# Which side chains does YceD want from a two-helix minibinder? A walk through single changes

The target is YceD, the large ribosomal RNA subunit accumulation protein, a bacterial protein named for its link to ribosomal RNA; the chain used here may be one domain of it. The binder is a 69-residue minibinder. Everything below, structures and binding outcomes alike, is computed from modeled complexes of the two proteins, and nothing has been measured.

Target sequence: MAREKTHDPRRLDVRAFAAAGAALSATWPQAGFERLGASLMPGAADAPADVDWSVQGEQRPVTGGTPQTWLRLTASTTVALQCQRCLQPVAEPLAVERWFRFADDEQEAERLDEELEDDVLVASRTFDLHELVEDELILALPLVPRHELCLEPLPMSAGEADEPEEAAPNPFAALAALKRQTPD

Starting binder sequence: QKDRRSENEERFKRRIRKRLRKLRKKIFIELKKIYEKGDKGKDYEYFIELLQKYKRLLKLYLEVVRRMR

A model of the two together, with the target as the first chain:
Amino acid sequence: MAREKTHDPRRLDVRAFAAAGAALSATWPQAGFERLGASLMPGAADAPADVDWSVQGEQRPVTGGTPQTWLRLTASTTVALQCQRCLQPVAEPLAVERWFRFADDEQEAERLDEELEDDVLVASRTFDLHELVEDELILALPLVPRHELCLEPLPMSAGEADEPEEAAPNPFAALAALKRQTPD
Amino acid sequence: QKDRRSENEERFKRRIRKRLRKLRKKIFIELKKIYEKGDKGKDYEYFIELLQKYKRLLKLYLEVVRRMR
Repeated sequence: MAREKTHDPRRLDVRAFAAAGAALSATWPQAGFERLGASLMPGAADAPADVDWSVQGEQRPVTGGTPQTWLRLTASTTVALQCQRCLQPVAEPLAVERWFRFADDEQEAERLDEELEDDVLVASRTFDLHELVEDELILALPLVPRHELCLEPLPMSAGEADEPEEAAPNPFAALAALKRQTPD
Repeated sequence: QKDRRSENEERFKRRIRKRLRKLRKKIFIELKKIYEKGDKGKDYEYFIELLQKYKRLLKLYLEVVRRMR
């Protein structure tokens, strides 16, 4: 079999990949994702942090037209984030599974974006899957990372959030007293 | 040399904008459900989650726009 076609995930020919129905999967170090890393809590890695990913190409036929180019991406990792309540590290699993439709140019991509629920990207013979995985992980970050129960409360500035009832005689009794909540 | 990074940021900005648009539609649908069911508190949880996701993505969008200037 010819060896002239290799699929480099950092310079992926998306149309050829989809036309071949090809698949790739690998593990990349999380440290190589610099934009993602800017959103993480530094120095909180107790275990090796890797991103597991896979991509499947798919060409979908269109009657009387050019077949559509699709990729299915999955990616998963665990990130260390700063808990927004206590400022200590919290481990958050991230998992992404999404389909992407590929357009010939930005104009077509914008048009298809209006019509499709799926994300639309511009096809390239040098498509960087690493950047796509990073984008997806950044977009998957939780809105307000928090522990279910923090051991180190931070000063509450305000909010009419539903505040818990009275303190229990546990490590959090001082926290409840400090929240300045109604006594209910 | 650095036009690759600029192209990636432009692409990322467009994708965030699309997600914001889709979230607005979901938020509208959930708001209609709340209005049609009346004042039921437990139906707000998903709606609040959508609003919080919208707020985060909008903040991210503005940060990307700011970096590109």

The starting design places two helices against the target. Helix 1 brings a row of basic residues to an acidic stretch: Arg14, Arg15, Lys18 and Arg19 form salt bridges with target acids including Glu106, Asp113, Asp119, Asp135 and Glu136. Among them sits one aromatic residue, Phe12, packed on the target's Asp135, Ile138 and Leu139. Helix 2 adds a smaller patch, where Gln52, Arg56 and Leu60 meet the target's Ile138 and Leu143.

Each design below makes one change to the parent, meaning the best design so far. A change is carried forward only if the result is predicted to beat the parent.

## 1. Gln52Ala

The change is Gln52Ala, on helix 2. In terms of binding the target, it presumably leaves the binder on par with the parent, which stays as it was.

In the parent, Gln52 packs on the target's Leu143. Ala52 is much shorter and hardly reaches that leucine. Elsewhere, the binder's Leu31 now packs on Pro171 and Tyr35 on Phe172. These new nonpolar contacts may make up for the lost one.

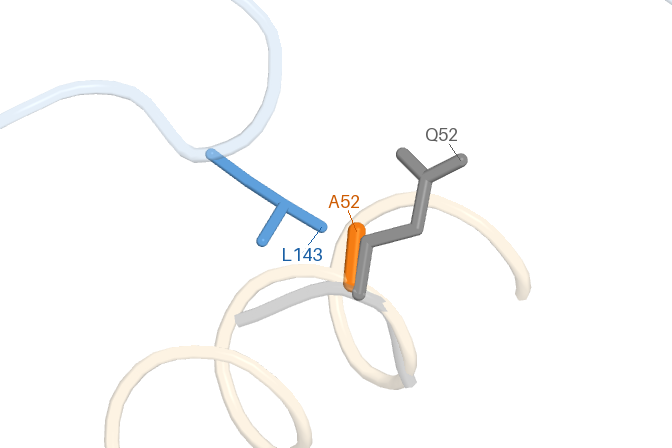
Close-up of Gln52Ala near the target's Leu143, with the old side chain gray, the new one orange, the target's residues blue, and the old binder laid onto the new pose. Here and below, any dashes link polar atoms that lie close in one sampled model; the text follows the consensus of the predictions, so the two can differ.

## 2. Glu45Asp

This design carries Glu45Asp, near the start of helix 2. Against the parent, the variant is predicted to tie on affinity, so the parent is kept.

Neither Glu45 nor Asp45 makes a steady contact with the target. The change keeps the negative charge and shortens the side chain by one carbon, so a small effect is plausible. The one shift is elsewhere: the binder's Lys22 now sits close to the target's Arg98, a pairing of like charges.

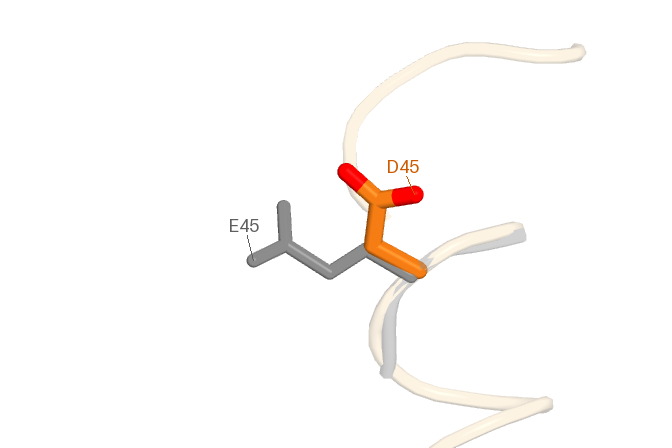
Close-up of Glu45Asp with the old binder laid onto the new pose; no target residue is close enough to be drawn.

## 3. Arg15Glu

Here Arg15, in the middle of helix 1, becomes glutamate. Arg15Glu yields a binder that, compared to the parent, is predicted to grip the target less firmly. The parent stays.

Arg15 forms salt bridges with the target's Asp119, Asp135 and Glu136 and packs on Leu121, at the price of sitting near Arg98. Glu15 keeps only a marginal touch on Val120 and Leu121. The likely reason is charge: a negative side chain cannot pair with three acids. A new contact from the binder's Lys55 to Leu143 does not make up for that.

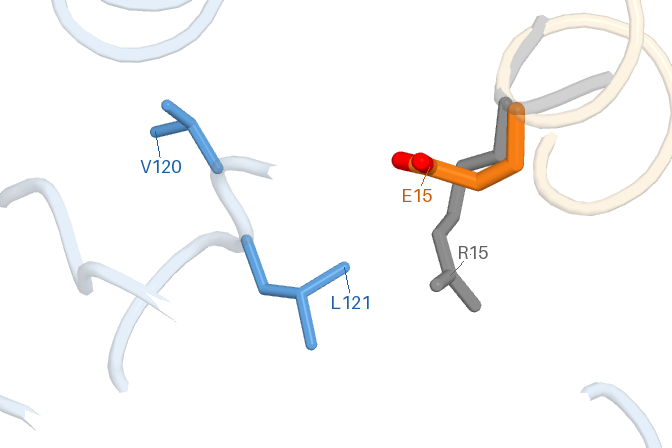
Close-up of Arg15Glu with the target's Val120 and Leu121, the old binder laid onto the new pose.

## 4. Arg4Lys

The binder is altered by Arg4Lys, near the start of helix 1. Its predicted grip on the target is thereby kept as it was, and the parent does not change.

Arg4 has only an unfavorable neighbor, the target's Arg11, which carries the same charge. Lys4 is still close to Arg11 but adds a hydrogen bond to the target's Thr126. Since the positive charge is the same before and after, the swap is a mild one, and the extra hydrogen bond brings no visible gain in the prediction.

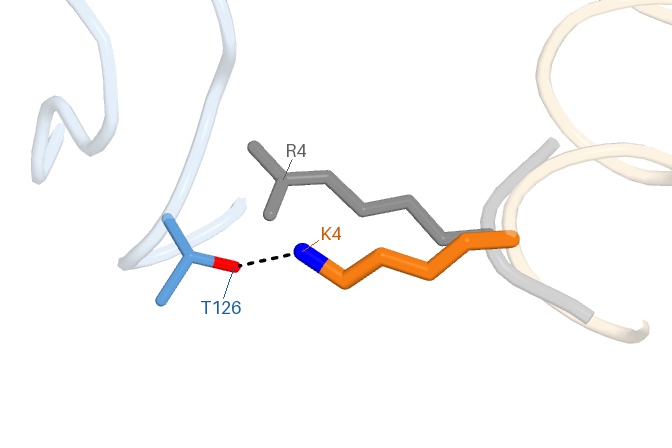
Close-up of Arg4Lys with the target's Thr126, the old binder laid onto the new pose.

## 5. Arg21Lys

The next change is Arg21Lys, on helix 1. It presumably makes a binder on par with the parent, and it is not carried forward.

Arg21 makes only slight contact with the target's Glu114, whereas Lys21 forms a salt bridge with it. Other contacts appear too: Asn8 hydrogen-bonds to Glu131, Tyr35 packs on Phe172 and Lys55 packs on Leu143. On paper this looks like an improvement, yet the prediction shows none, and the contacts don't explain why. It is a useful reminder that a longer contact list does not guarantee a better binder.

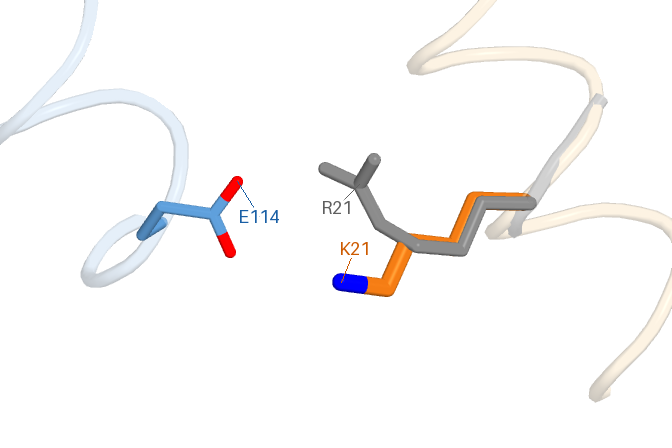
Close-up of Arg21Lys with the target's Glu114, the old binder laid onto the new pose.

## 6. Gln52Asn

Position 52 on helix 2 comes up again, this time as Gln52Asn. Against the parent, this variant is expected to tie on affinity. The parent remains the starting design.

Asn52 is one carbon shorter than Gln52 but keeps the amide group, and it still packs on the target's Leu143. As with alanine here, Leu31 picks up Pro171 and Tyr35 picks up Phe172. Two quite different replacements give the same outcome, which suggests that the side chain at 52 matters little.

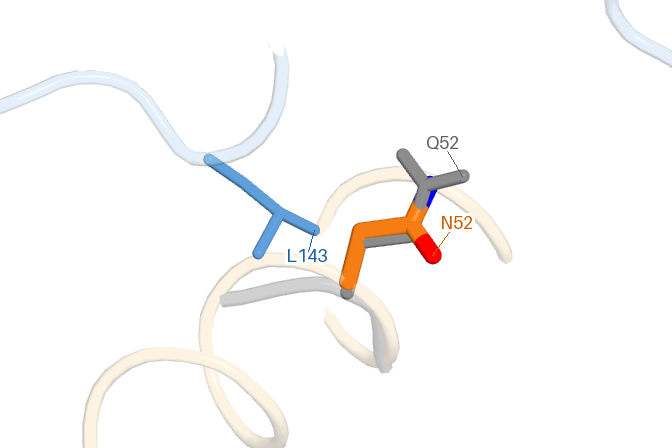
Close-up of Gln52Asn with the target's Leu143, the old binder laid onto the new pose.

## 7. Ile16Ala

Ile16Ala trims a branched nonpolar side chain on helix 1. The result is a binder predicted to hold the target less firmly than the parent does, so the parent stays.

Ile16 only grazes the target's Leu139, and Ala16 has no steady contact at all. That is a small loss for a plainly worse outcome. One possibility is that isoleucine's bulk also helps the binder's own helices pack together, but the contacts with the target cannot show this.

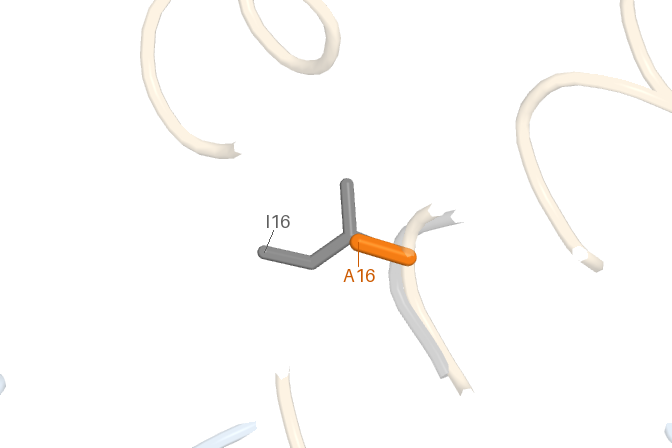
Close-up of Ile16Ala with the old binder laid onto the new pose; no target residue is close enough to be drawn.

## 8. Lys22Glu

The binder is altered by Lys22Glu, a charge reversal on helix 1. Its grip on the target is, by prediction, neither tightened nor loosened, and the parent is kept.

Lys22 hydrogen-bonds to the backbone of the target's Glu117 and packs on that residue. Glu22 gives this up and forms a salt bridge with Arg98 instead. Nearby, Arg11 pairs with Glu106, Lys25 pairs with Glu117 and Lys18 packs on Glu117, while Phe12 loses its packing on Ile138. The target offers both charges around this position, which may be why the reversal is tolerated.

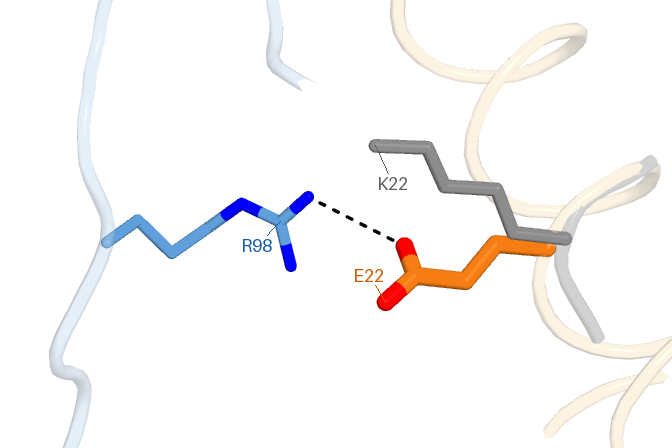
Close-up of Lys22Glu with the target's Arg98, the old binder laid onto the new pose.

## 9. Arg11Phe

Arg11Phe puts an aromatic ring in place of a positive charge on helix 1. In terms of binding the target, it presumably makes the binder inferior to the parent, which stays in place.

Arg11 only skims the target's Phe127 and Glu131. Phe11 packs on Glu106, so there is more contact than before, but of a poorly matched kind: a nonpolar ring against an acid. It also removes a positive charge from a side of the binder that faces many acids, a likely reason for the loss.

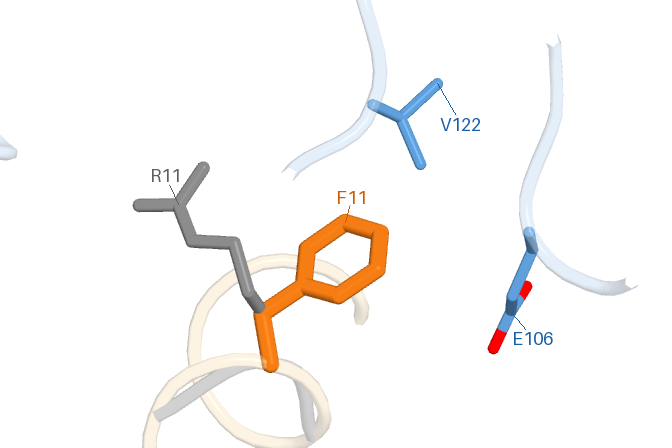
Close-up of Arg11Phe with the target's Glu106 and Val122, the old binder laid onto the new pose.

## 10. Phe12Ala

This design replaces the aromatic residue on helix 1: Phe12Ala. Against the parent, the variant is predicted to lose on affinity by a wide margin. The parent is unchanged.

Phe12 packs on the target's Asp135, Ile138 and Leu139. With Ala12, the modeling no longer settles on a trustworthy placement of the binder, so no new contacts can be read. The likely reason is size: alanine is far too small to cover the nonpolar surface that the ring covers.

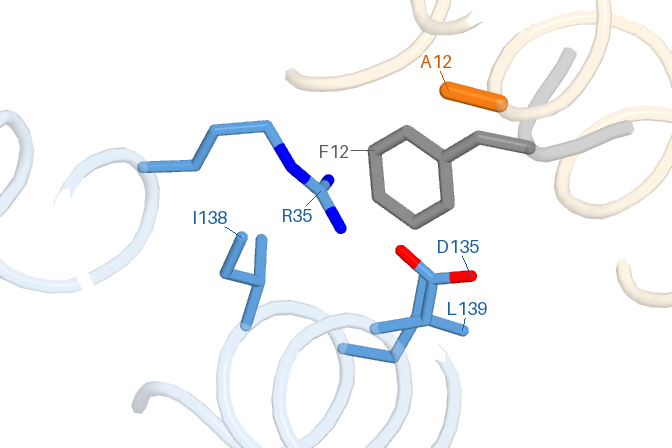
Close-up of Phe12Ala with the target's Arg35, Asp135, Ile138 and Leu139.

## 11. Arg56Tyr

The change is Arg56Tyr, on helix 2. It yields a binder that, compared to the parent, is predicted to grip the target more firmly. This design becomes the new parent, so Tyr56 is carried forward.

Arg56 hydrogen-bonds to the backbone of the target's Ile138 and packs on Leu143. Tyr56 keeps that hydrogen bond and packs on Leu141. An aromatic ring suits a leucine-rich patch better than a charged chain does, which probably helps. On helix 1, Arg4 gains a hydrogen bond to the backbone of Thr126, and Arg11 packs on Leu121 and Phe127. Two salt bridges go: Arg15 with Asp135 and Arg19 with Glu136.

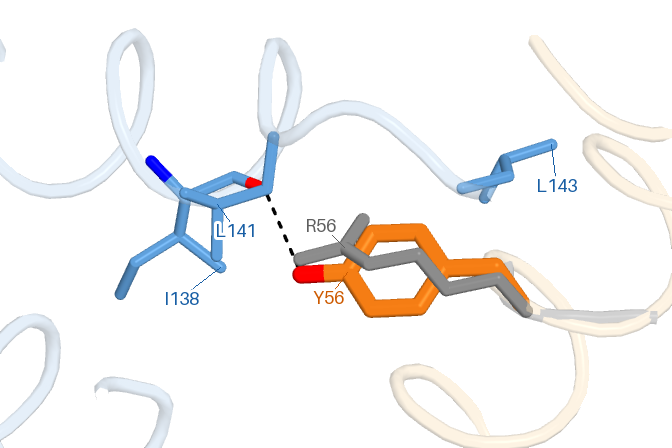
Close-up of Arg56Tyr with the target's Ile138, Leu141 and Leu143, the old binder laid onto the new pose.

## 12. Leu58Met

The binder, now with Tyr56, is altered by Leu58Met on helix 2. Its grip on the target is thereby tightened, according to the prediction, and Met58 joins Tyr56 in the new parent.

Leu58 packs on the target's Gln181 and Pro183, near the end of its chain. Met58 keeps both and adds Thr182; its longer, more flexible side chain may simply cover more. On helix 1, Arg15 regains its salt bridge with Asp135 and its packing on Leu121, and Arg11 pairs with Glu106. In exchange, Arg4 loses the Thr126 backbone, Asn8 its packing on Glu131, and Arg11 its packing on Leu121.

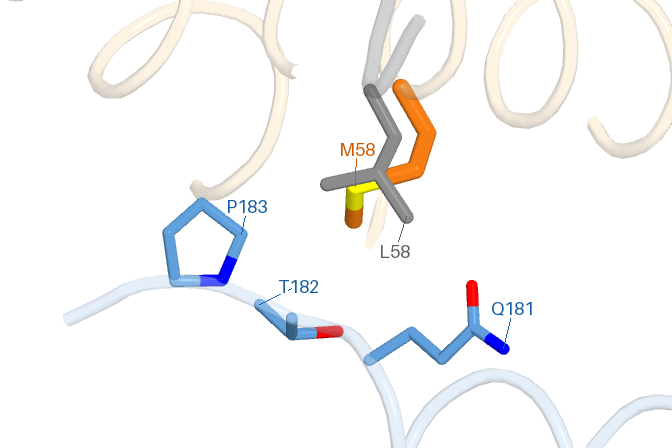
Close-up of Leu58Met with the target's Gln181, Thr182 and Pro183.

## 13. Asn8His

Next comes Asn8His, toward the start of helix 1. In terms of binding the target, it presumably makes the binder superior to the parent. His8 is carried forward along with Tyr56 and Met58.

Asn8 has no steady contact in the parent. His8 packs on the target's Glu131 and Asp135 and hydrogen-bonds to Asp135. The larger ring, able to hydrogen-bond, seems a good match for this acidic spot. Arg14 also packs on Asp113 now.

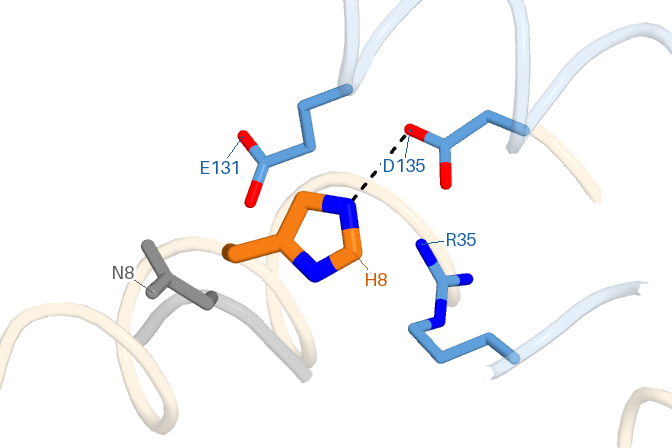
Close-up of Asn8His with the target's Arg35, Glu131 and Asp135.

## 14. Arg5Glu

Arg5Glu reverses a charge near the start of helix 1. Against the parent, the variant is modelled as a tie on affinity, so Arg5 stays.

Neither Arg5 nor Glu5 makes a steady contact with the target, which fits the lack of effect. Two contacts elsewhere disappear, Arg17 on Pro183 and Phe47 on Pro169, apparently without much cost.

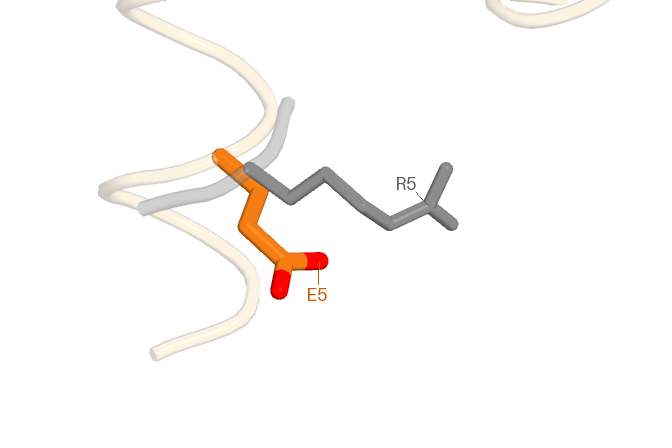
Close-up of Arg5Glu; no target residue is close enough to be drawn.

## 15. Lys22Glu, on the newer parent

Lys22Glu returns, now alongside His8, Tyr56 and Met58. The binder it yields is predicted to grip the target just as firmly as the parent, and Lys22 is retained.

Lys22 hydrogen-bonds to the backbone of Glu117 while sitting near the like-charged Arg98. Glu22 loses that hydrogen bond and sits near Glu117, again a like charge. This time it forms no salt bridge with Arg98. Tyr44 gains a hydrogen bond to the backbone of Pro169, while His8 loses its packing on Asp135 and Arg14 its packing on Asp113. Each residue has one awkward neighbor, which may be why neither comes out ahead.

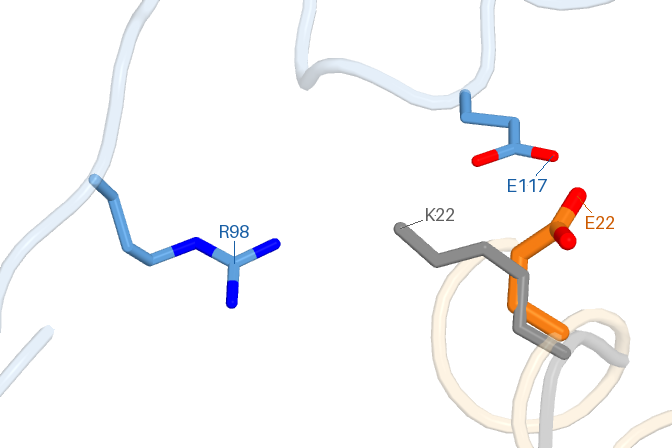
Close-up of Lys22Glu on the newer parent with the target's Arg98 and Glu117.

## 16. Arg15Glu, on the newer parent

Arg15Glu is also repeated on the newer parent. The binder's grip on the target is predicted to be loosened, and Arg15 stays.

Arg15 again holds Asp119, Asp135 and Glu136 through salt bridges and packs on Leu121. Glu15 packs on Asp119 but sits close to both Asp119 and Glu136 with the same charge, so repulsion is the likely problem. Arg11 also loses Glu106, and Arg14 loses its salt bridge with Asp113. Lys22 packing on Glu117 is a small return.

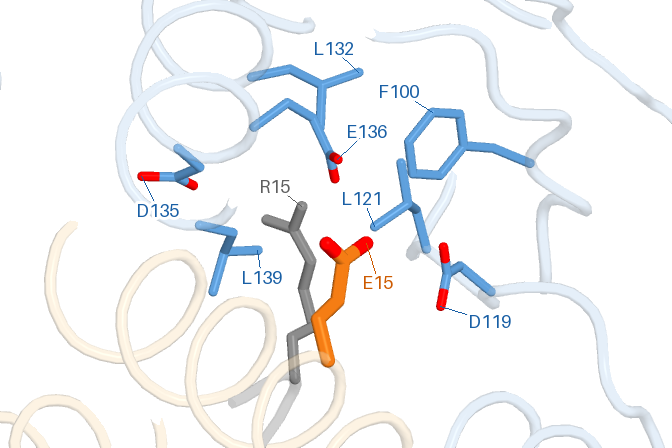
Close-up of Arg15Glu on the newer parent with the target's Phe100, Asp119, Leu121, Leu132, Asp135, Glu136 and Leu139.

## The best design

The best design overall is the one carrying Asn8His, Arg56Tyr and Leu58Met. It is predicted to bind far better than the starting design, and its modeled interface is a confident one.

Final binder sequence: QKDRRSEHEERFKRRIRKRLRKLRKKIFIELKKIYEKGDKGKDYEYFIELLQKYKYLMKLYLEVVRRMR

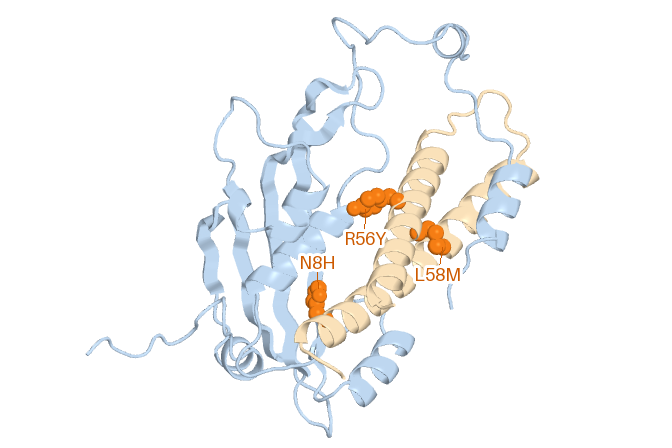
The whole final complex, target pale blue and binder pale orange, with the side chains that differ from the start as orange spheres.

## What this target wants from a binder

The predictions favor a basic helix 1 facing the target's acids. Arg15 is the clearest case: glutamate there does worse in both backgrounds. Position 11 also seems to prefer arginine to phenylalanine. Near the start of that helix, histidine at position 8 suits Glu131 and Asp135.

Within that charged face, the predictions strongly favor a large aromatic at position 12, against Asp135 and Leu139. Isoleucine is preferred to alanine at 16, though the contacts don't say why.

On helix 2, they favor tyrosine at 56, which meets the target's leucines and the Ile138 backbone, and methionine at 58, along Gln181 and Pro183.

Other positions look forgiving. Positions 5 and 45 don't touch the target steadily, 52 accepts alanine or asparagine, 4 and 21 accept lysine for arginine, and 22 accepts either charge. What the predictions advise against is placing a negative charge at 15 or cutting back the nonpolar side chains at 12 and 16.